# Side-chain replacements in a minibinder against quercetin 2,3-dioxygenase

The binder covers a surface of quercetin 2,3-dioxygenase from Actinomycetes where loops meet β-strands, rich in aromatic side chains and histidines.

Target sequence: MDIRRADERYQGGDPAAGIESRHAFSFGSHYDPDNLRFGAVLACNEERLAPGAGFDEHPHSHTEIVTWVVEGELTHRDSTGHESVVRHGDVQRLSSAGGVRHVERNDGPEPLTFIQMWLAPLRPGGDPFYEVVHGIADSTPYAVPEAGAMLHVRRLGPGERTAVPDAAYAYVHVVRGEVRLDGETLGAGDAARITGAKGLEAEGVTRAELLVWEMT

Starting 64-residue minibinder: MKKRAMVEVDIENKDGEEIEITQSFELDSDVLEELTEEDTKYILDILQKTHPEVKEEDLRVYFQ

The binder's second strand runs along the target loop from Ser26 to Tyr31, and its helix rests on target Tyr31 and Pro33. Its first and third strands and C-terminus face target His60 to Thr63. All structures and outcomes here are model predictions, untested by experiment. Each candidate is compared with the parent sequence, the best design up to that point.

## Gln64Glu

The binder's terminal Gln64 hydrogen-bonds to target His60, Thr63 and the Ser61 backbone, and lies against Trp118. Glutamate greatly reduces predicted binding, and no reliable complex emerges. It keeps the shape but adds charge and removes the amide donor, which this site probably needs.

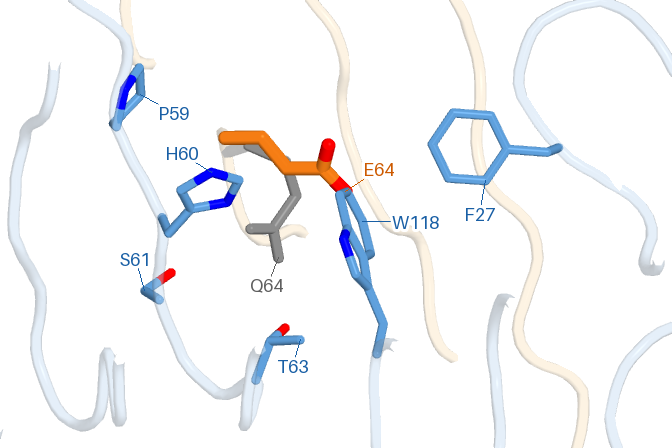
Gln64Glu overlaid on the parent pose near target His60, Ser61, Thr63 and Trp118, with the old side chain gray, the new one orange and target residues blue. The close-ups each come from a single predicted structure, whose polar contacts are dashed; only those that persist from model to model count as bonds in the text.

## Arg4Lys

Arg4, on the binder's first strand, rests against target Phe27. The lysine candidate is a poorer predicted binder, and its placement is uncertain. Since the charge is retained, arginine's flat guanidinium group may be what suits the aromatic ring.

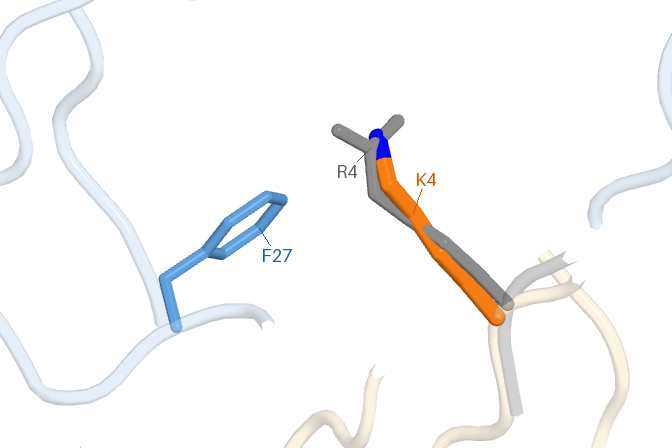
Arg4Lys beside target Phe27.

## Glu8Met

On the same strand, Glu8 hydrogen-bonds to target His62. Methionine is predicted to bind far worse. The model cannot place this candidate with confidence, but losing a polar partner for the histidine is a plausible cause.

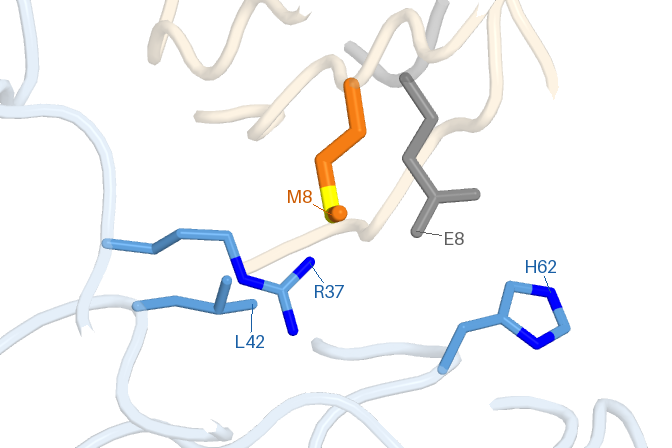
Glu8Met with target Arg37, Leu42 and His62.

## Glu26His

Glu26, on the binder's second strand, lies against target Gly28. Histidine underperforms badly in silico and yields no dependable pose. A rigid ring may fit poorly so near the loop backbone, or the negative charge may matter.

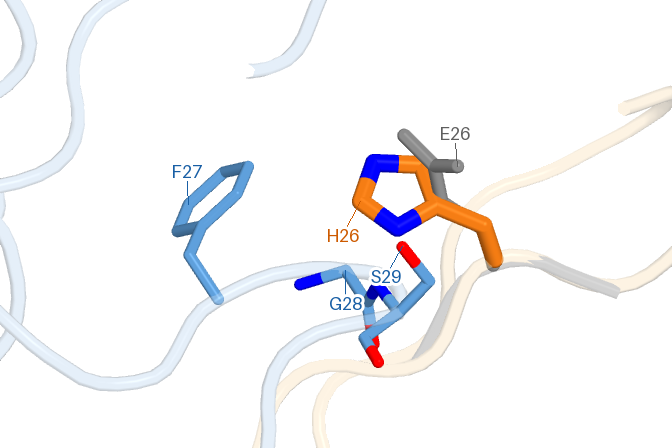
Glu26His overlaid on the parent pose beside target Phe27, Gly28 and Ser29.

## Thr50Met

Thr50, in the binder's helix, touches target Pro33. Methionine is predicted to diminish binding, so the starting design remains the parent sequence. The new contacts are uncertain, though the longer side chain may be hard to accommodate.

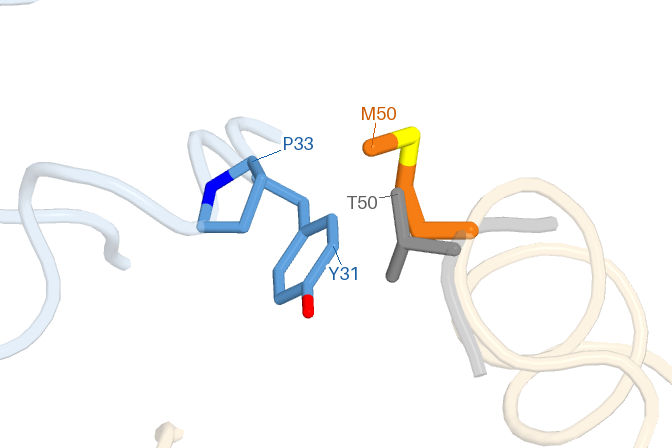
Thr50Met near target Tyr31 and Pro33.

## Ser24Met and Tyr62Glu

Ser24, on the second strand, touches target Phe27 and pairs with Gly28 through a backbone hydrogen bond. Binder Tyr62, on the third strand, lies against target Ser61 and His62. Predicted binding is improved, and both replacements are carried forward.

Met24 keeps the serine's contacts and reaches target Trp118. Glu62 hydrogen-bonds to Ser61 and still touches His62, while binder Glu8 loses its bond to that histidine. Hydrophobic filling beside Phe27 and Trp118 is a plausible benefit, but this candidate does not separate the two replacements.

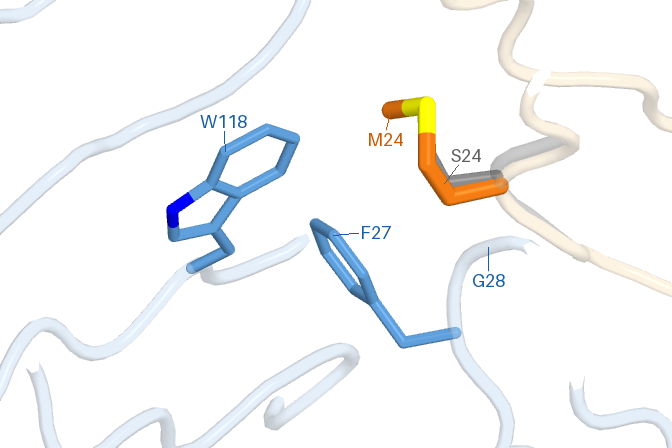
Ser24Met with target Phe27, Gly28 and Trp118.

## Gln23Tyr and Met24His

Binder Gln23 touches target Ser26 and Tyr31 and hydrogen-bonds to the His30 backbone, while its neighbour Met24 meets target Phe27 and Trp118. This candidate is a much poorer predicted binder, with no trustworthy pose. Polar histidine may suit the aromatic patch less than methionine does, although either replacement could be responsible.

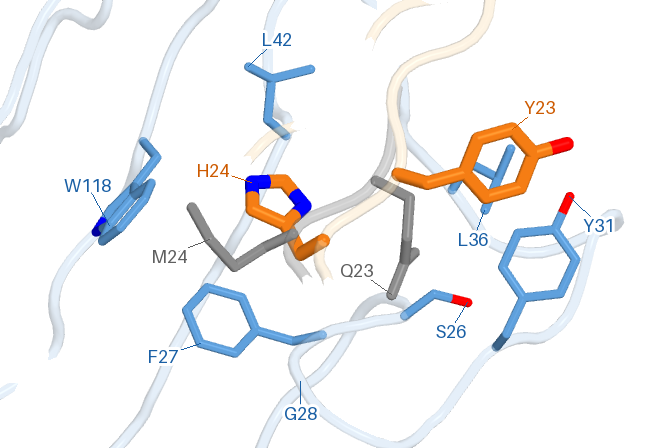
Gln23Tyr and Met24His overlaid on the parent pose among target Ser26, Phe27, Tyr31 and Trp118.

## Arg4Gln and Glu62Phe

In the parent sequence, Arg4 only grazes target Phe27 and Trp118, and Glu62 engages target Ser61 and His62. Together, the replacements sharply reduce predicted binding.

Gln4 just brushes target Gly28, and Phe62 keeps the His62 contact without the Ser61 bond. Binder Met6, Glu8 and Thr22 gain contacts, but Ile21 leaves target Leu36, and Gln23 releases target Ser26 and His30. A loosened second strand may explain the loss, which cannot be assigned to one replacement.

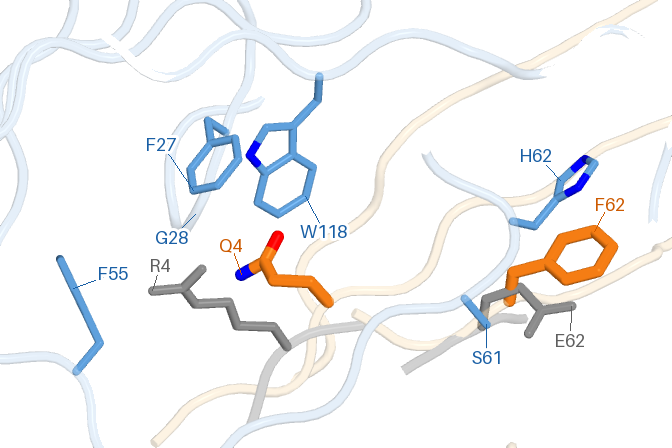
Arg4Gln and Glu62Phe with target Phe27, Gly28, Ser61, His62 and Trp118.

## Glu8Leu

Binder Glu8 now makes only glancing contact with target His62. The leucine candidate is predicted to bind worse. Leu8 is similarly peripheral, while binder Met6 gains contact with His62 and Ile21 loses target Leu36. Taken with Glu8Met, this suggests that position 8 prefers a polar or acidic side chain.

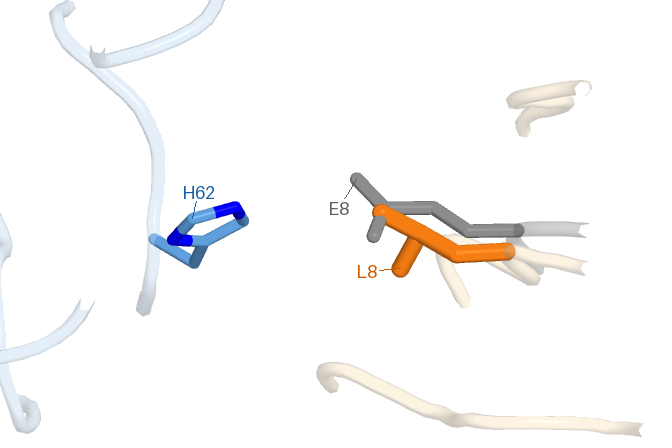
Glu8Leu beside target His62.

## Thr22Asn and Gln64Arg

Thr22, on the second strand, touches target Leu42, and binder Gln64 bonds to target His60, Ser61 and Thr63. The pair of replacements underperforms by a wide margin in silico, leaving the pose unresolved. Arginine may be too long for the glutamine's site, but a cost from Asn22 cannot be excluded.

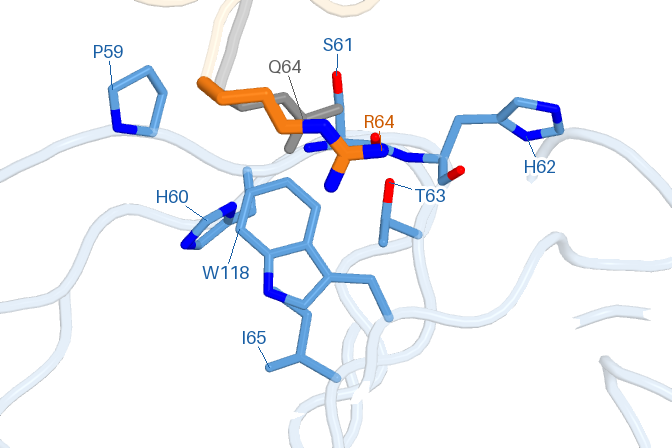
Gln64Arg overlaid on the parent pose near target His60, Ser61, Thr63 and Trp118.

## Thr22Pro and Met24Ile

Binder Thr22 meets target Leu42, and Met24 meets target Phe27 and Trp118. Predicted binding is greatly reduced by this combination.

The contacts do not explain why: Ile24 retains those of methionine, and Pro22 adds target Leu36 and Arg37. Proline lacks a backbone NH and restricts backbone geometry, so it may disturb the strand.

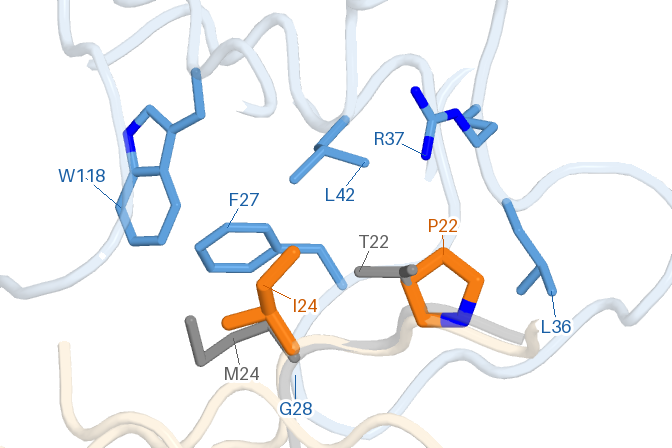
Thr22Pro and Met24Ile with target Phe27, Leu36, Arg37, Leu42 and Trp118.

## Met24Ile

Here the only residue replaced is binder Met24, which contacts target Phe27 and Trp118 and pairs with the Gly28 backbone. The candidate outperforms the parent sequence in silico and takes its place.

Ile24 preserves these interactions, binder Glu26 adds a backbone hydrogen bond to Gly28, and Met6 reaches target His62. Isoleucine's β-branched side chain favors strand geometry and may steady the pairing. The result also points to Pro22 as the liability in the preceding candidate.

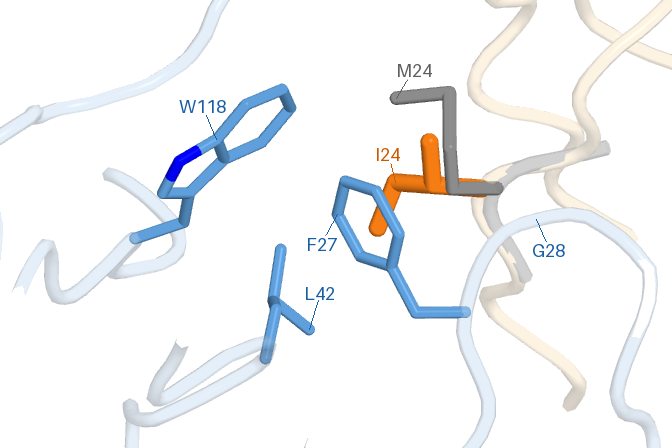
Met24Ile among target Phe27, Gly28, Leu42 and Trp118.

## Gln23Tyr

Binder Gln23 still contacts target Ser26, Tyr31 and the His30 backbone. With tyrosine, predicted binding is essentially unchanged, and glutamine stays.

Tyr23 reaches target Leu36 and hydrogen-bonds to Ser26 and the backbone of Phe27, Gly28, His30 and Tyr31. Binder Glu8 also regains its bond to target His62. The cost of stripping water from the hydroxyl may offset these gains. Tolerance of tyrosine here makes His24 the likelier problem in the earlier pair.

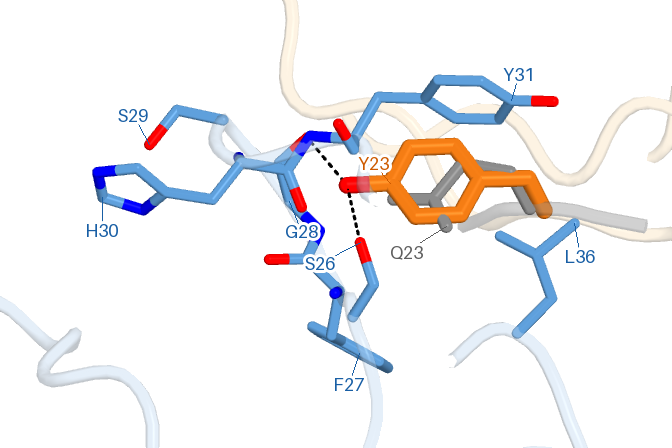
Gln23Tyr with target Ser26 through Tyr31 and Leu36.

## Gln23Asn and Thr50Leu

Binder Gln23 sits against target Ser26, His30 and Tyr31, and Thr50 against target Pro33. This candidate is predicted to bind about as well as the parent sequence, and neither replacement is kept.

The shorter Asn23 touches target Tyr31 and Leu36 but loses Ser26 and the His30 bond. Leu50 stays on Pro33, and binder Phe25 gains contact with Tyr31. The glutamine's hydrogen bond seems dispensable, unless the other changes compensate.

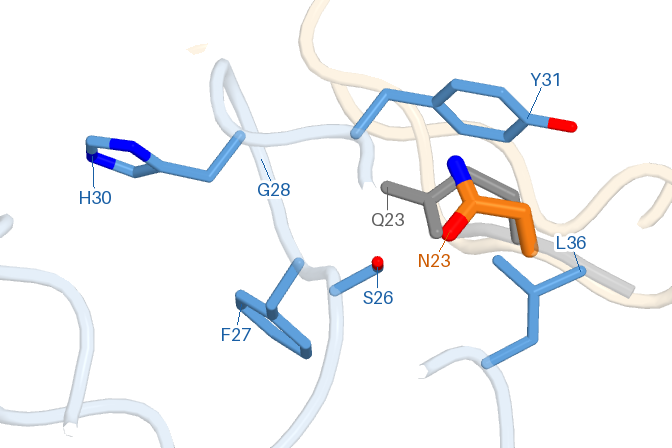
Gln23Asn near target Ser26, His30, Tyr31 and Leu36.

## Gln23Phe and Glu62Tyr

Both binder residues make hydrogen bonds, Gln23 to the target's His30 backbone and Glu62 to its Ser61. The replacements are predicted to boost binding, and both are kept.

Phe23 nestles among target Ser26, Phe27, His30, Tyr31 and Leu36. Tyr62, the starting residue, again lies on target Ser61 and His62, and Glu8 recovers its bond to His62. Phenylalanine may fill the loop without burying a hydroxyl, while tyrosine may relieve repulsion with Glu8. Their separate contributions are unknown.

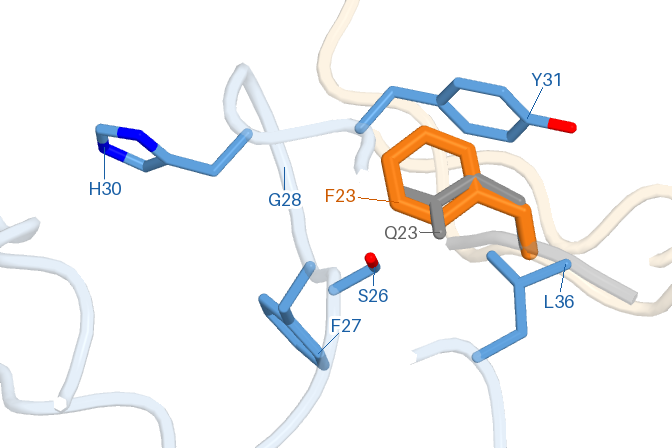
Gln23Phe among target Ser26, Phe27, His30, Tyr31 and Leu36.

## The design with Gln23Phe and Ser24Ile

The best sequence of the series is: MKKRAMVEVDIENKDGEEIEITFIFELDSDVLEELTEEDTKYILDILQKTHPEVKEEDLRVYFQ

It differs from the start only by Gln23Phe and Ser24Ile, yet it is a far better predicted binder, with a confidently modelled interface.

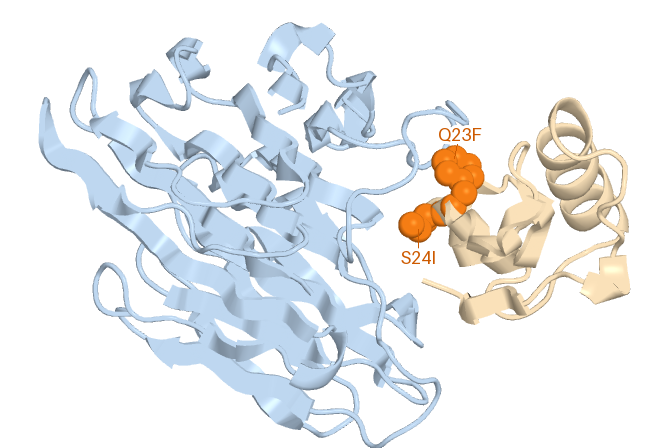
The final complex, with the target pale blue, the binder pale orange and the side chains from Gln23Phe and Ser24Ile as orange spheres.

The predictions favor a binder strand that pairs with target Gly28 and carries hydrophobic side chains at positions 23 and 24. Isoleucine at 24 suits target Phe27 and Trp118. Phenylalanine at 23 fits beside target Tyr31 and Leu36, and is favored in combination with binder Tyr62 against target Ser61 and His62.

Around this core, they favor keeping Gln64 for its hydrogen bonds to target His60, Ser61 and Thr63, along with Glu8 near target His62, Arg4 on Phe27 and Glu26 beside Gly28. They argue against proline at 22, glutamate at 64, hydrophobic residues at 8, lysine at 4, histidine at 26 and methionine at 50. Histidine at 24 and arginine at 64, seen only in paired replacements, are probably best avoided too.